Q: What are the two sequences?

A: The target, an Enterobacter HNH endonuclease signature motif containing protein, or possibly one domain of it: MEYFKQTQYENYEVSNYGTVRNTKNGKVLEGGISKSSGYRKVSLSVGNKGSKKTVTHEVHRLVAETFLGQHKGLVVDHIDDNPLNNEVSNLRWITQSENILKAKRK

The starting design, a 90-residue minibinder: NKNKLKLDKKEEKKAHKYMDKLINKHGEYNMEKDKGKKKRILKKYISLLKEAIKVFKEIKKENPKVKEIEEGIKDLEKELKKRKKELKKQ

Predicted complex (target, then binder):
């Protein structure tokens, strides 16, 4: 069952499946895939009318921040090692040390 | 009204409340490293899954034409089966 929750960005919701939508017009943002990281990212229009800016945000971070809370100093891990699987059940906050160790074991 | 095609606001809010509880408990499970604490969290998560399934089935009784709630029940039952197997291996 898909469940949308308000993100830190006023006009954007994200689902537990990793779907990002604009709350004003209902449009789903497909975004793109970073060639360097392999992560899915979206471009969000933030701020007030007349001073709006474009912010790029990684979808997996947006999902984890919205559903699992903010964890300053931690990074978001894909449990199955698939950088495009952004379902919240596949995400966890880990330390930098754990992330480095995980990368060495591969 | 059993002919409605979507949940009313109260029913939707109740379903979302349980989904949020499940997501948070599963997040706790995934972050915990102590084997004993992790097993206790898994037991609580399984208990919460059973409770959520009961609530979703009650909502389905009043909303037999709402496909979303039936799909939600199927997803929760699949997750419950998976986690019971995981607990048995510990």
């Amino acid at each position: 069952m898909e469940y949308f929750k308000q993100t830190q960005y006023e006009n954007y919701e994200v689902s537990n499946y990793g779907t990002v939508r604009n709350t004003k017009n209902g449009k789903v943002l497909e975004g793109g895939i970073s060639k360097s990281s392999g992560y899915r990212k979206v471009s969000l229009s933030v701020g007030n009318k007349g001073s709006k800016k474009t912010v790029t945000h990684e979808v997996h971070r947006l999902v984890a921040e919205t559903f699992l809370g903010q964890h300053k100093g931690l990074v978001v891990d894909h449990i199955d090692d698939n950088p495009l699987n952004n379902e919240v059940s596949n995400l966890r906050w880990i330390t930098q040390s754990e992330n480095i160790l995980k990368a060495k074991r591969k | 009204n059993k002919n409605k095609l979507k949940l009313d606001k109260k029913e939707e809010k109740k379903a979302h409340k349980y989904m949020d509880k499940l997501i948070n408990k599963h997040g706790e499970y995934n972050m915990e490293k102590d084997k004993g604490k992790k097993k206790r969290i898994l037991k609580k998560y399984i208990s919460l899954l059973k409770e959520a399934i009961k609530v979703f089935k009650e909502i389905k009784k009043e909303n037999p034409k709402v496909k979303e709630i039936e799909e939600g029940i199927k997803d929760l039952e699949k997750e419950l089966k998976k986690r019971k197997k995981e607990l048995k291996k510990q």

Q: Where does the binder sit?

A: Its first helix lies across target Met1, Tyr3, Phe67, Val88 and Trp93, with salt bridges to target Lys5 and Glu98 at either end. Its other helices reach target Met1. All structures and outcomes here are computed predictions, not laboratory measurements.

Q: Binder Ala15 and Gly72 graze target Met1, Asn24 grazes target Phe67, and Lys33 pairs with target Glu98. After p.Ala15Ile + p.Asn24His + p.Lys33Phe + p.Gly72Ile, is binding more or less avid?

A: Far less avid, the prediction says, with no reliable pose. Phenylalanine cannot form a salt bridge, and the isoleucines may crowd target Met1.

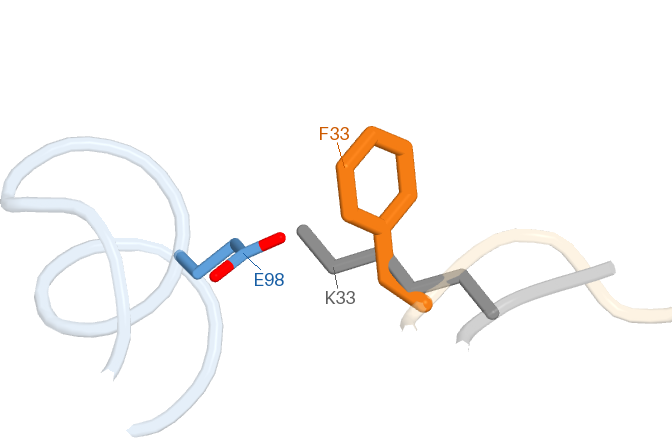
Binder swap p.Lys33Phe beside target Glu98, with the old side chain gray, the new one orange and target residues blue. Only one of the repeated predictions is pictured each time, with dashes for its possible hydrogen bonds; a bond that most other predictions lack is treated as absent in the text.

Q: Binder Ala15 grazes target Met1, Ile23 packs against target Phe67 and Val88, and Asn30 meets target Ile79. Would p.Ala15Thr + p.Ile23Met + p.Asn30Asp change binding?

A: Yes, it is predicted to be much weaker, and the placement is uncertain. Flexible methionine may fill that hydrophobic patch less snugly than isoleucine.

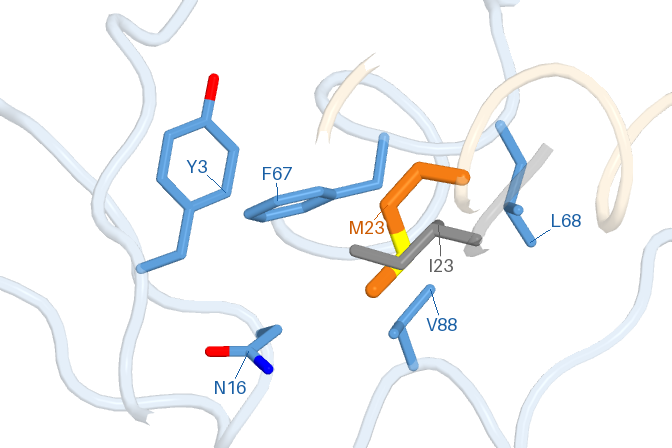
Binder swap p.Ile23Met near target Phe67, Leu68 and Val88.

Q: Binder His16 rests on target Tyr3, Glu68 on target Met1, and Asp75 hydrogen-bonds to that methionine's backbone. Is binding better or worse after p.His16Leu + p.Glu68Ile + p.Asp75Phe?

A: Much worse, as modelled, without a dependable pose. Making these positions greasy may sacrifice useful polar contact with the target's N-terminus.

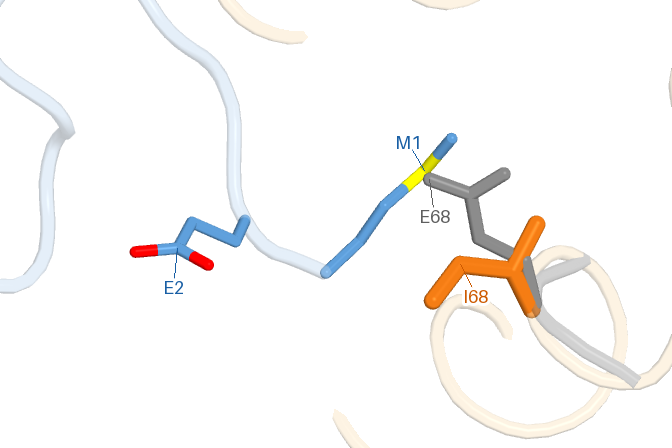
Binder swap p.Glu68Ile, in overlay, beside target Met1 and Glu2.

Q: Binder Asp20 pairs with target Lys5, Ile23 covers target Phe67 and Val88, and Asp75 holds target Met1's backbone. If I introduce p.Asp20Glu + p.Ile23Glu + p.Asp75Lys, does binding go down?

A: Yes, predicted binding drops sharply, and no clear pose emerges. Burying glutamate against hydrophobic residues is a plausible cost.

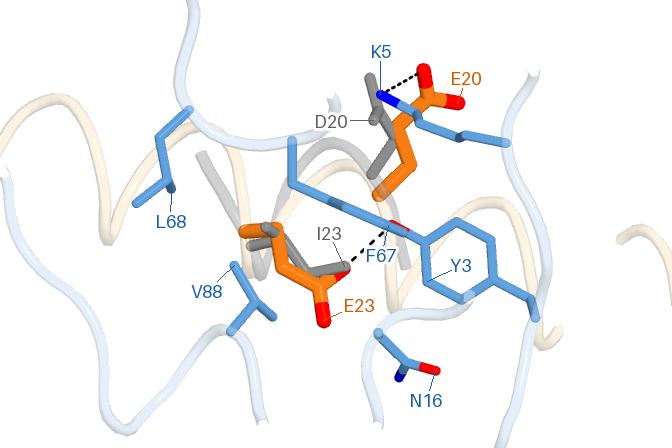
Binder swaps p.Ile23Glu and p.Asp20Glu near target Tyr3, Lys5, Phe67 and Val88.

Q: Binder Met19 touches target Met1 and Tyr3, His26 target Ser89, Met31 target His71 and Trp93, and Lys33 target Glu98. Is binding better with p.Met19Ile + p.His26Arg + p.Met31Leu + p.Lys33Met?

A: No, it is computed to be far worse, in a different pose. Binder Ile19 now meets target Glu98 and Leu101, while Arg26 takes over the Glu98 salt bridge and Met33 loses contact. Moving the positive charge may favor this rearrangement.

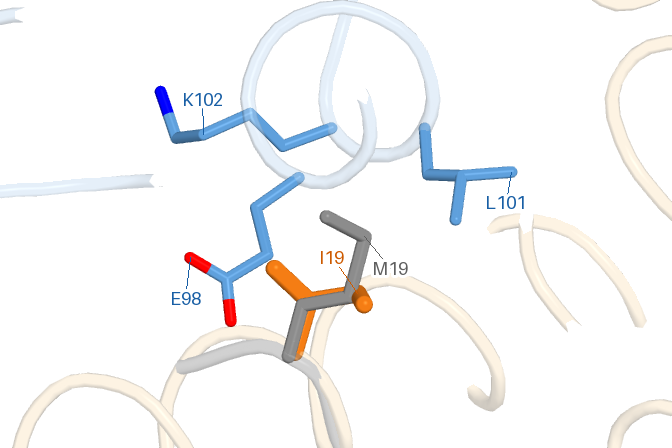
Binder swap p.Met19Ile, in overlay, near target Glu98, Leu101 and Lys102.

Q: Binder His26 meets target Ser89, Met31 target His71 and Trp93, and Glu68 and Asp75 target Met1. After p.His26Asp + p.Met31Arg + p.Glu68Val + p.Asp75Phe, is binding more or less avid?

A: Much less avid, the modelling suggests, and the binder sits differently. Its Asp26 hydrogen-bonds to target Met1 and Tyr17, Arg31 only brushes target Ser89, and Val68 loses contact. The new charges may suit the original site poorly.

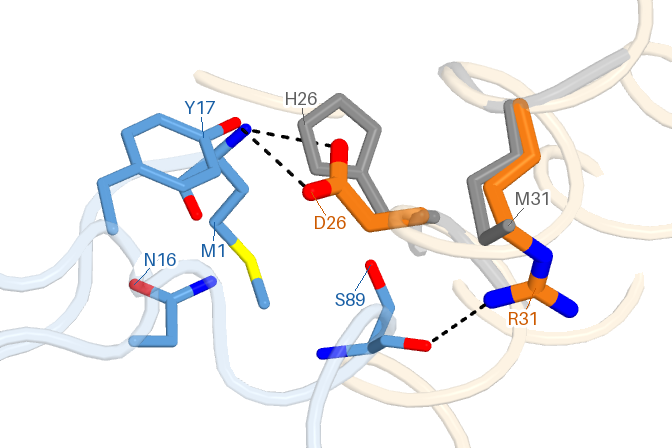
Binder swaps p.His26Asp and p.Met31Arg, in overlay, near target Met1, Tyr17 and Ser89.

Q: Binder His16 rests on target Tyr3, Gly27 grazes target Leu68, and Met31 meets target His71 and Trp93. Would p.His16Ile + p.Gly27Asn + p.Met31Leu change binding?

A: Yes, it is predicted to be stronger, and this variant becomes the current lead. Binder Ile16 keeps target Tyr3 and Leu31 keeps target His71. Binder Asn27 packs against target Leu68 and hydrogen-bonds to its backbone, an anchor glycine cannot supply, though no swap is isolated.

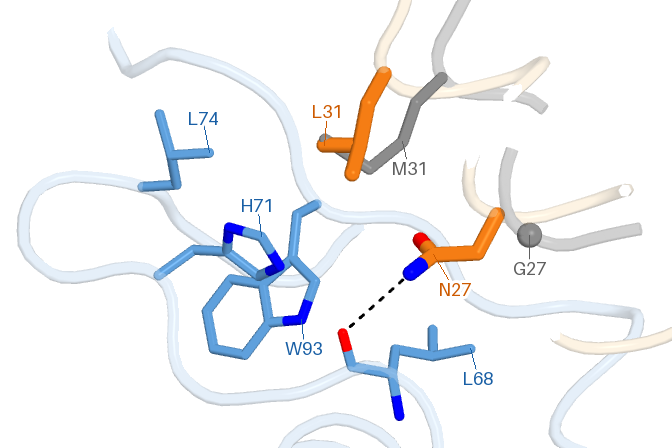
Binder swaps p.Met31Leu and p.Gly27Asn near target Leu68, His71 and Trp93.

Q: Binder Leu7 grazes target Met1, Met19 covers target Met1 and Tyr3, Asn27 bonds to target Leu68, and Leu31 meets target His71. Is binding better or worse after p.Leu7Asp + p.Met19Thr + p.Asn27Leu + p.Leu31Phe?

A: Far worse in the prediction, with no settled pose. Leucine cannot make the side-chain hydrogen bond, and threonine probably lacks methionine's reach.

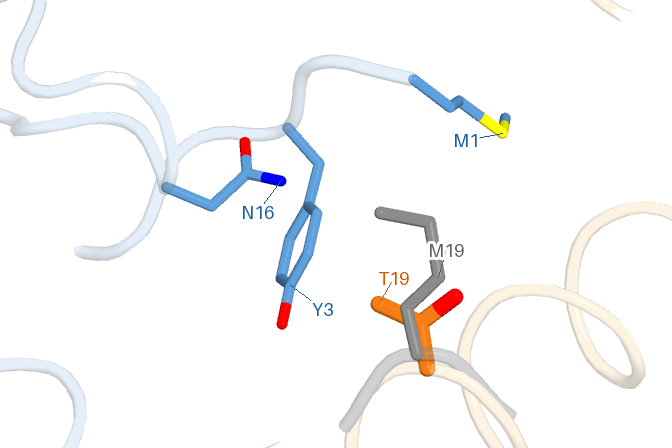
Binder swap p.Met19Thr, in overlay, near target Met1 and Tyr3.

Q: Binder Leu7, Asn27 and Leu31 touch target Met1, Leu68 and His71 respectively. With p.Leu7Phe + p.Asn27Gln + p.Leu31His, does binding go down?

A: Yes, modelled binding falls steeply. Binder Phe7 packs against target Met1, Gln27 bonds to target Leu91's backbone instead, and His31 turns to target Arg92. The longer amide may encourage the accompanying shift, which takes binder Ile23 off target Phe67.

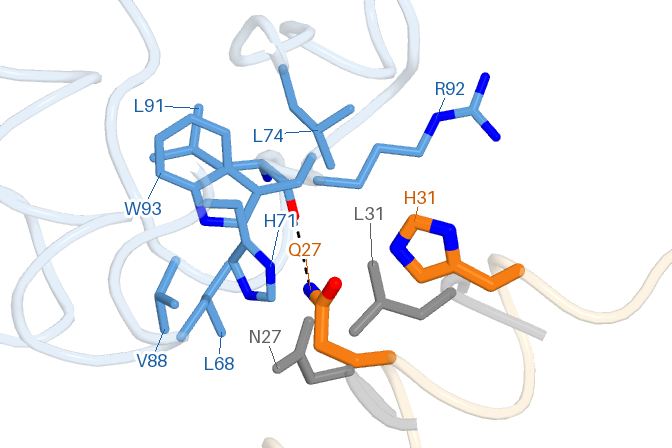
Binder swaps p.Asn27Gln and p.Leu31His near target Leu68, His71, Leu91 and Arg92.

Q: Binder Glu12 and Glu68 lie against target Met1, and Asn24 grazes target Phe67. Is binding better with p.Glu12Met + p.Asn24Arg + p.Glu68Tyr?

A: No, it is expected to be much worse. Binder Tyr68 keeps target Met1, but Met12 only brushes it and Arg24 has no stable partner. Binder Met19 leaves target Met1 and Asn27 loses its hydrogen bond, suggesting a wider disturbance.

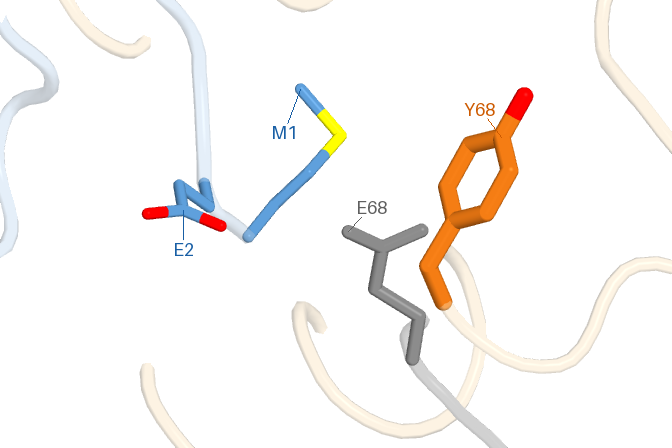
Binder swap p.Glu68Tyr beside target Met1 and Glu2.

Q: Binder Glu12 meets target Met1, Ile23 sits among target Tyr3, Phe67 and Val88, and Asn27 bonds to target Leu68. After p.Glu12Ile + p.Ile23Tyr + p.Asn27Val, is binding more or less avid?

A: Far less avid, by prediction, with no trustworthy pose. Tyrosine may overfill the patch, and valine has no hydrogen-bonding side chain.

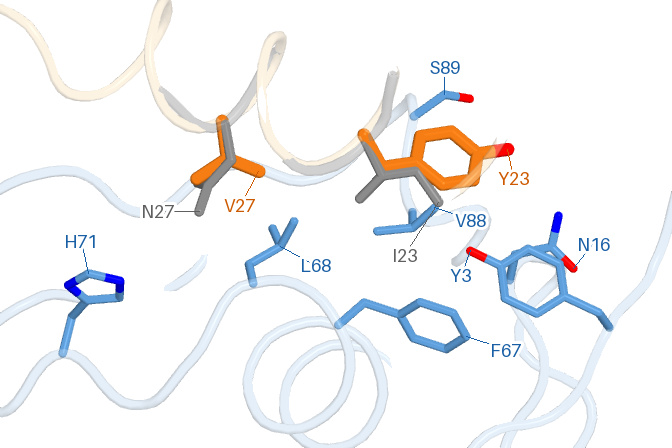
Binder swaps p.Ile23Tyr and p.Asn27Val, in overlay, near target Tyr3, Phe67, Leu68 and Val88.

Q: Binder Leu7, Met19 and Glu68 all touch target Met1, and Asn27 holds target Leu68. Would p.Leu7Ile + p.Met19Ile + p.Asn27Ser + p.Glu68Phe change binding?

A: Yes, it is computed to be much weaker, and the pose is unresolved. Serine may be too short to replace asparagine, while the other swaps reshape the surface around target Met1.

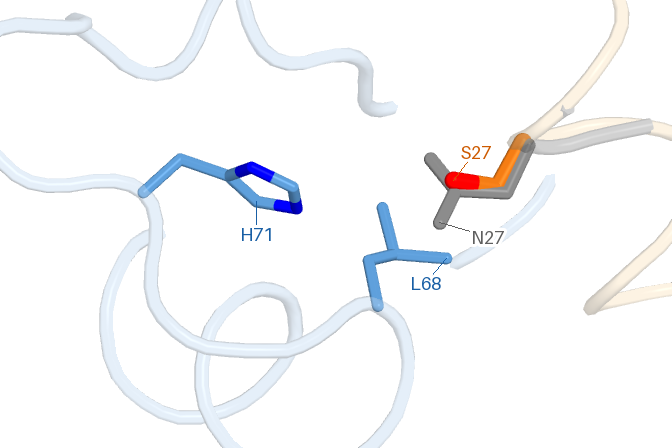
Binder swap p.Asn27Ser, in overlay, near target Leu68 and His71.

Q: Binder Lys33 pairs with target Glu98, Leu49 has no steady partner, and Glu68 meets target Met1. Is binding better or worse after p.Lys33Arg + p.Leu49Tyr + p.Glu68Lys?

A: Better, as predicted, so this is now the current lead. Binder Arg33 keeps the salt bridge, Lys68 keeps target Met1, and Tyr49 stays out of contact. Binder His26 gains hydrogen bonds to the backbone of target Val88 and Leu91, which may reflect better seating.

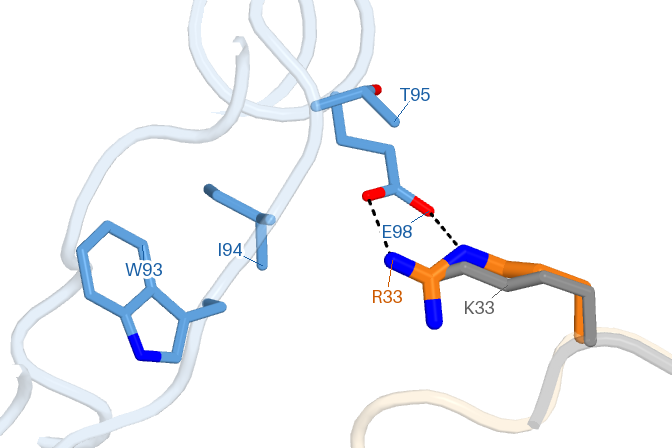
Binder swap p.Lys33Arg near target Trp93 and Glu98.

Q: Binder Ile16 meets target Tyr3, Asn30 target Arg92, Gly72 grazes target Met1, and Glu71 has no steady partner. With p.Ile16Ser + p.Asn30Asp + p.Glu71Tyr + p.Gly72Ala, does binding go down?

A: Yes, predicted binding drops greatly. Binder Asp30 still meets target Arg92 but gains no salt bridge, and Ser16 only skims target Tyr3. Binder Met19 and Leu31 also lose packing, so thinner hydrophobic coverage may be responsible.

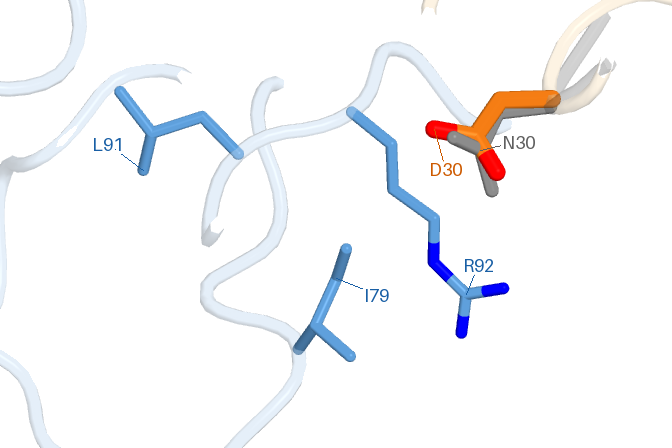
Binder swap p.Asn30Asp near target Ile79, Leu91 and Arg92.

Q: Binder Ile16 meets target Tyr3, Lys68 target Met1, and Asp75 now hydrogen-bonds to target Tyr17. Is binding better with p.Ile16Pro + p.Lys68Phe + p.Asp75Asn?

A: No, far worse in the model. Binder Pro16 and Phe68 pack against target Met1, but Met19 leaves it and Asn75 loses contact. Proline may also distort the first helix.

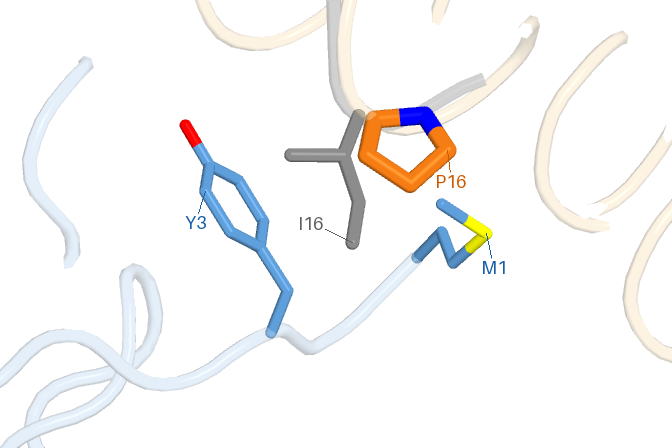
Binder swap p.Ile16Pro near target Met1 and Tyr3.

Q: Binder Asp75 bonds to target Tyr17, while Lys25, Tyr45 and Lys84 make no steady contact. After p.Lys25Phe + p.Tyr45Glu + p.Asp75His + p.Lys84Glu, is binding more or less avid?

A: More avid, the prediction indicates, making this the current lead. Binder His75 packs against target Tyr17 and hydrogen-bonds to target Glu87. Binder Glu71 gains bonds to target Met1 and Tyr17, and Lys68 to target Glu2's backbone. Histidine plausibly suits an acidic neighbor better than aspartate, though the other swaps, still out of contact, could act indirectly.

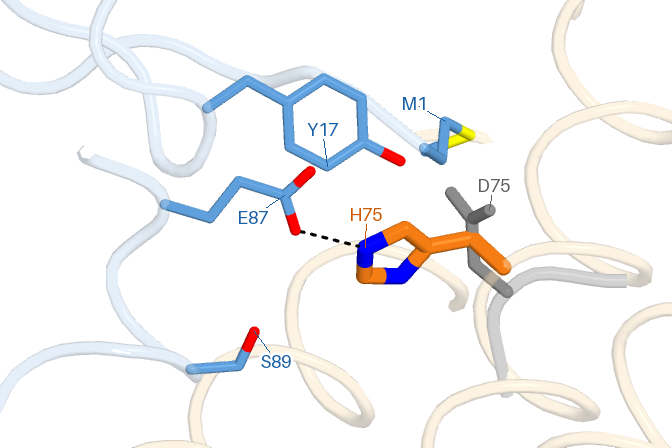
Binder swap p.Asp75His near target Met1, Tyr17, Glu87 and Ser89.

Q: Binder Ile16 meets target Tyr3, Lys68 holds target Met1 and Glu2, and Glu79 bonds to target Ser89 near the like-charged target Glu87. Would p.Ile16Tyr + p.Lys68Glu + p.Glu79Leu change binding?

A: No, predicted binding is essentially the same, and the current lead stays. Binder Tyr16 covers target Met1 and Tyr3, and Leu79 packs against target Ser89 without the repulsion. Hydrogen bonds lost from binder positions 68, 71 and 79 may offset those gains.

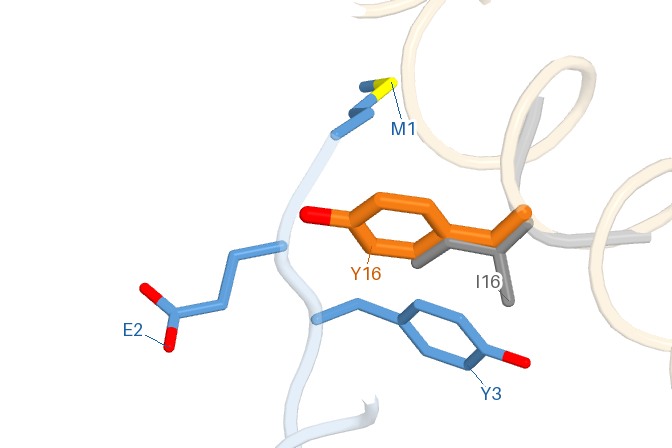
Binder swap p.Ile16Tyr near target Met1, Glu2 and Tyr3.

Q: Binder Asn27 holds target Leu68, Leu31 target His71, and His75 target Tyr17 and Glu87. Is binding better or worse after p.Asn27Gly + p.Leu31Met + p.His75Asp?

A: Worse, as modelled. Binder Gly27 only grazes target Leu68, Met31 moves to target Leu74, and Asp75 bonds to target Met1 and Tyr17 but not Glu87. This suggests the replaced residues help as a group.

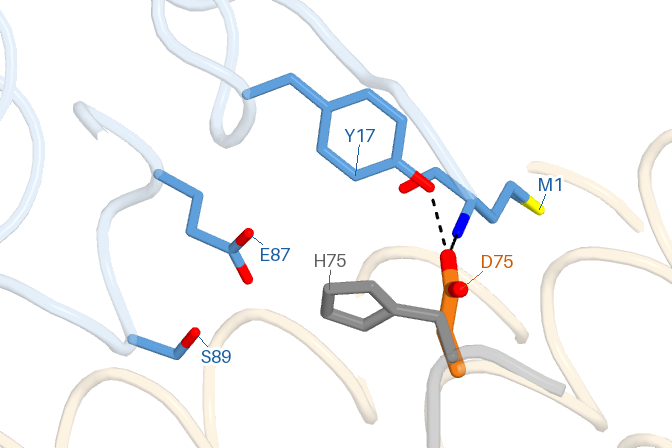
Binder swap p.His75Asp near target Met1, Tyr17, Glu87 and Ser89.

Q: Which design is best overall?

A: The current lead, predicted to bind far better than the start, with a confidently modelled interface. It carries p.His16Ile + p.Lys25Phe + p.Gly27Asn + p.Met31Leu + p.Lys33Arg + p.Tyr45Glu + p.Leu49Tyr + p.Glu68Lys + p.Asp75His + p.Lys84Glu.

Its sequence: NKNKLKLDKKEEKKAIKYMDKLINFHNEYNLERDKGKKKRILKKEISLYKEAIKVFKEIKKENPKVKKIEEGIKHLEKELKKREKELKKQ

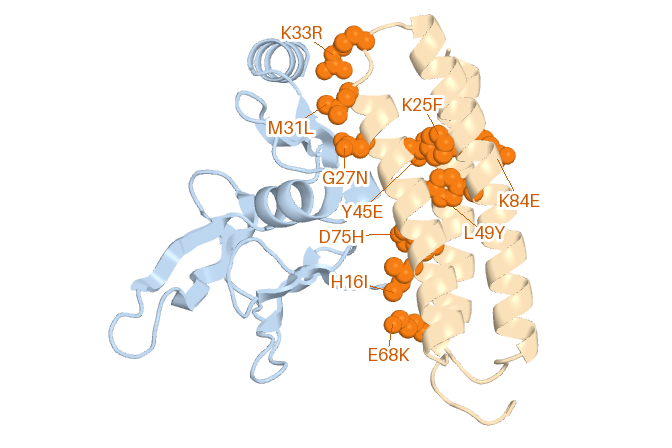
The whole final complex, target pale blue and binder pale orange, with side chains that differ from the start as orange spheres.

Q: What does this target want from a binder?

A: The predictions favor hydrophobic binder residues, Ile16, Met19 and Ile23, over target Met1, Tyr3, Phe67 and Val88, with Leu31 against target His71. Binder His26 and Asn27 supply hydrogen bonds to the target's backbone, while Asp20 and Arg33 complement target Lys5 and Glu98. On the third helix, they favor polar Lys68, Glu71 and His75 facing the target's N-terminus, Tyr17 and Glu87.

Since swaps always come in groups, the cautions are inferences. The predictions disfavor replacing binder Met19, Ile23, His26 or Asn27, putting serine or proline at 16 or aspartate at 30, removing the positive charge at 33, and placing branched or aromatic hydrophobic residues at 68.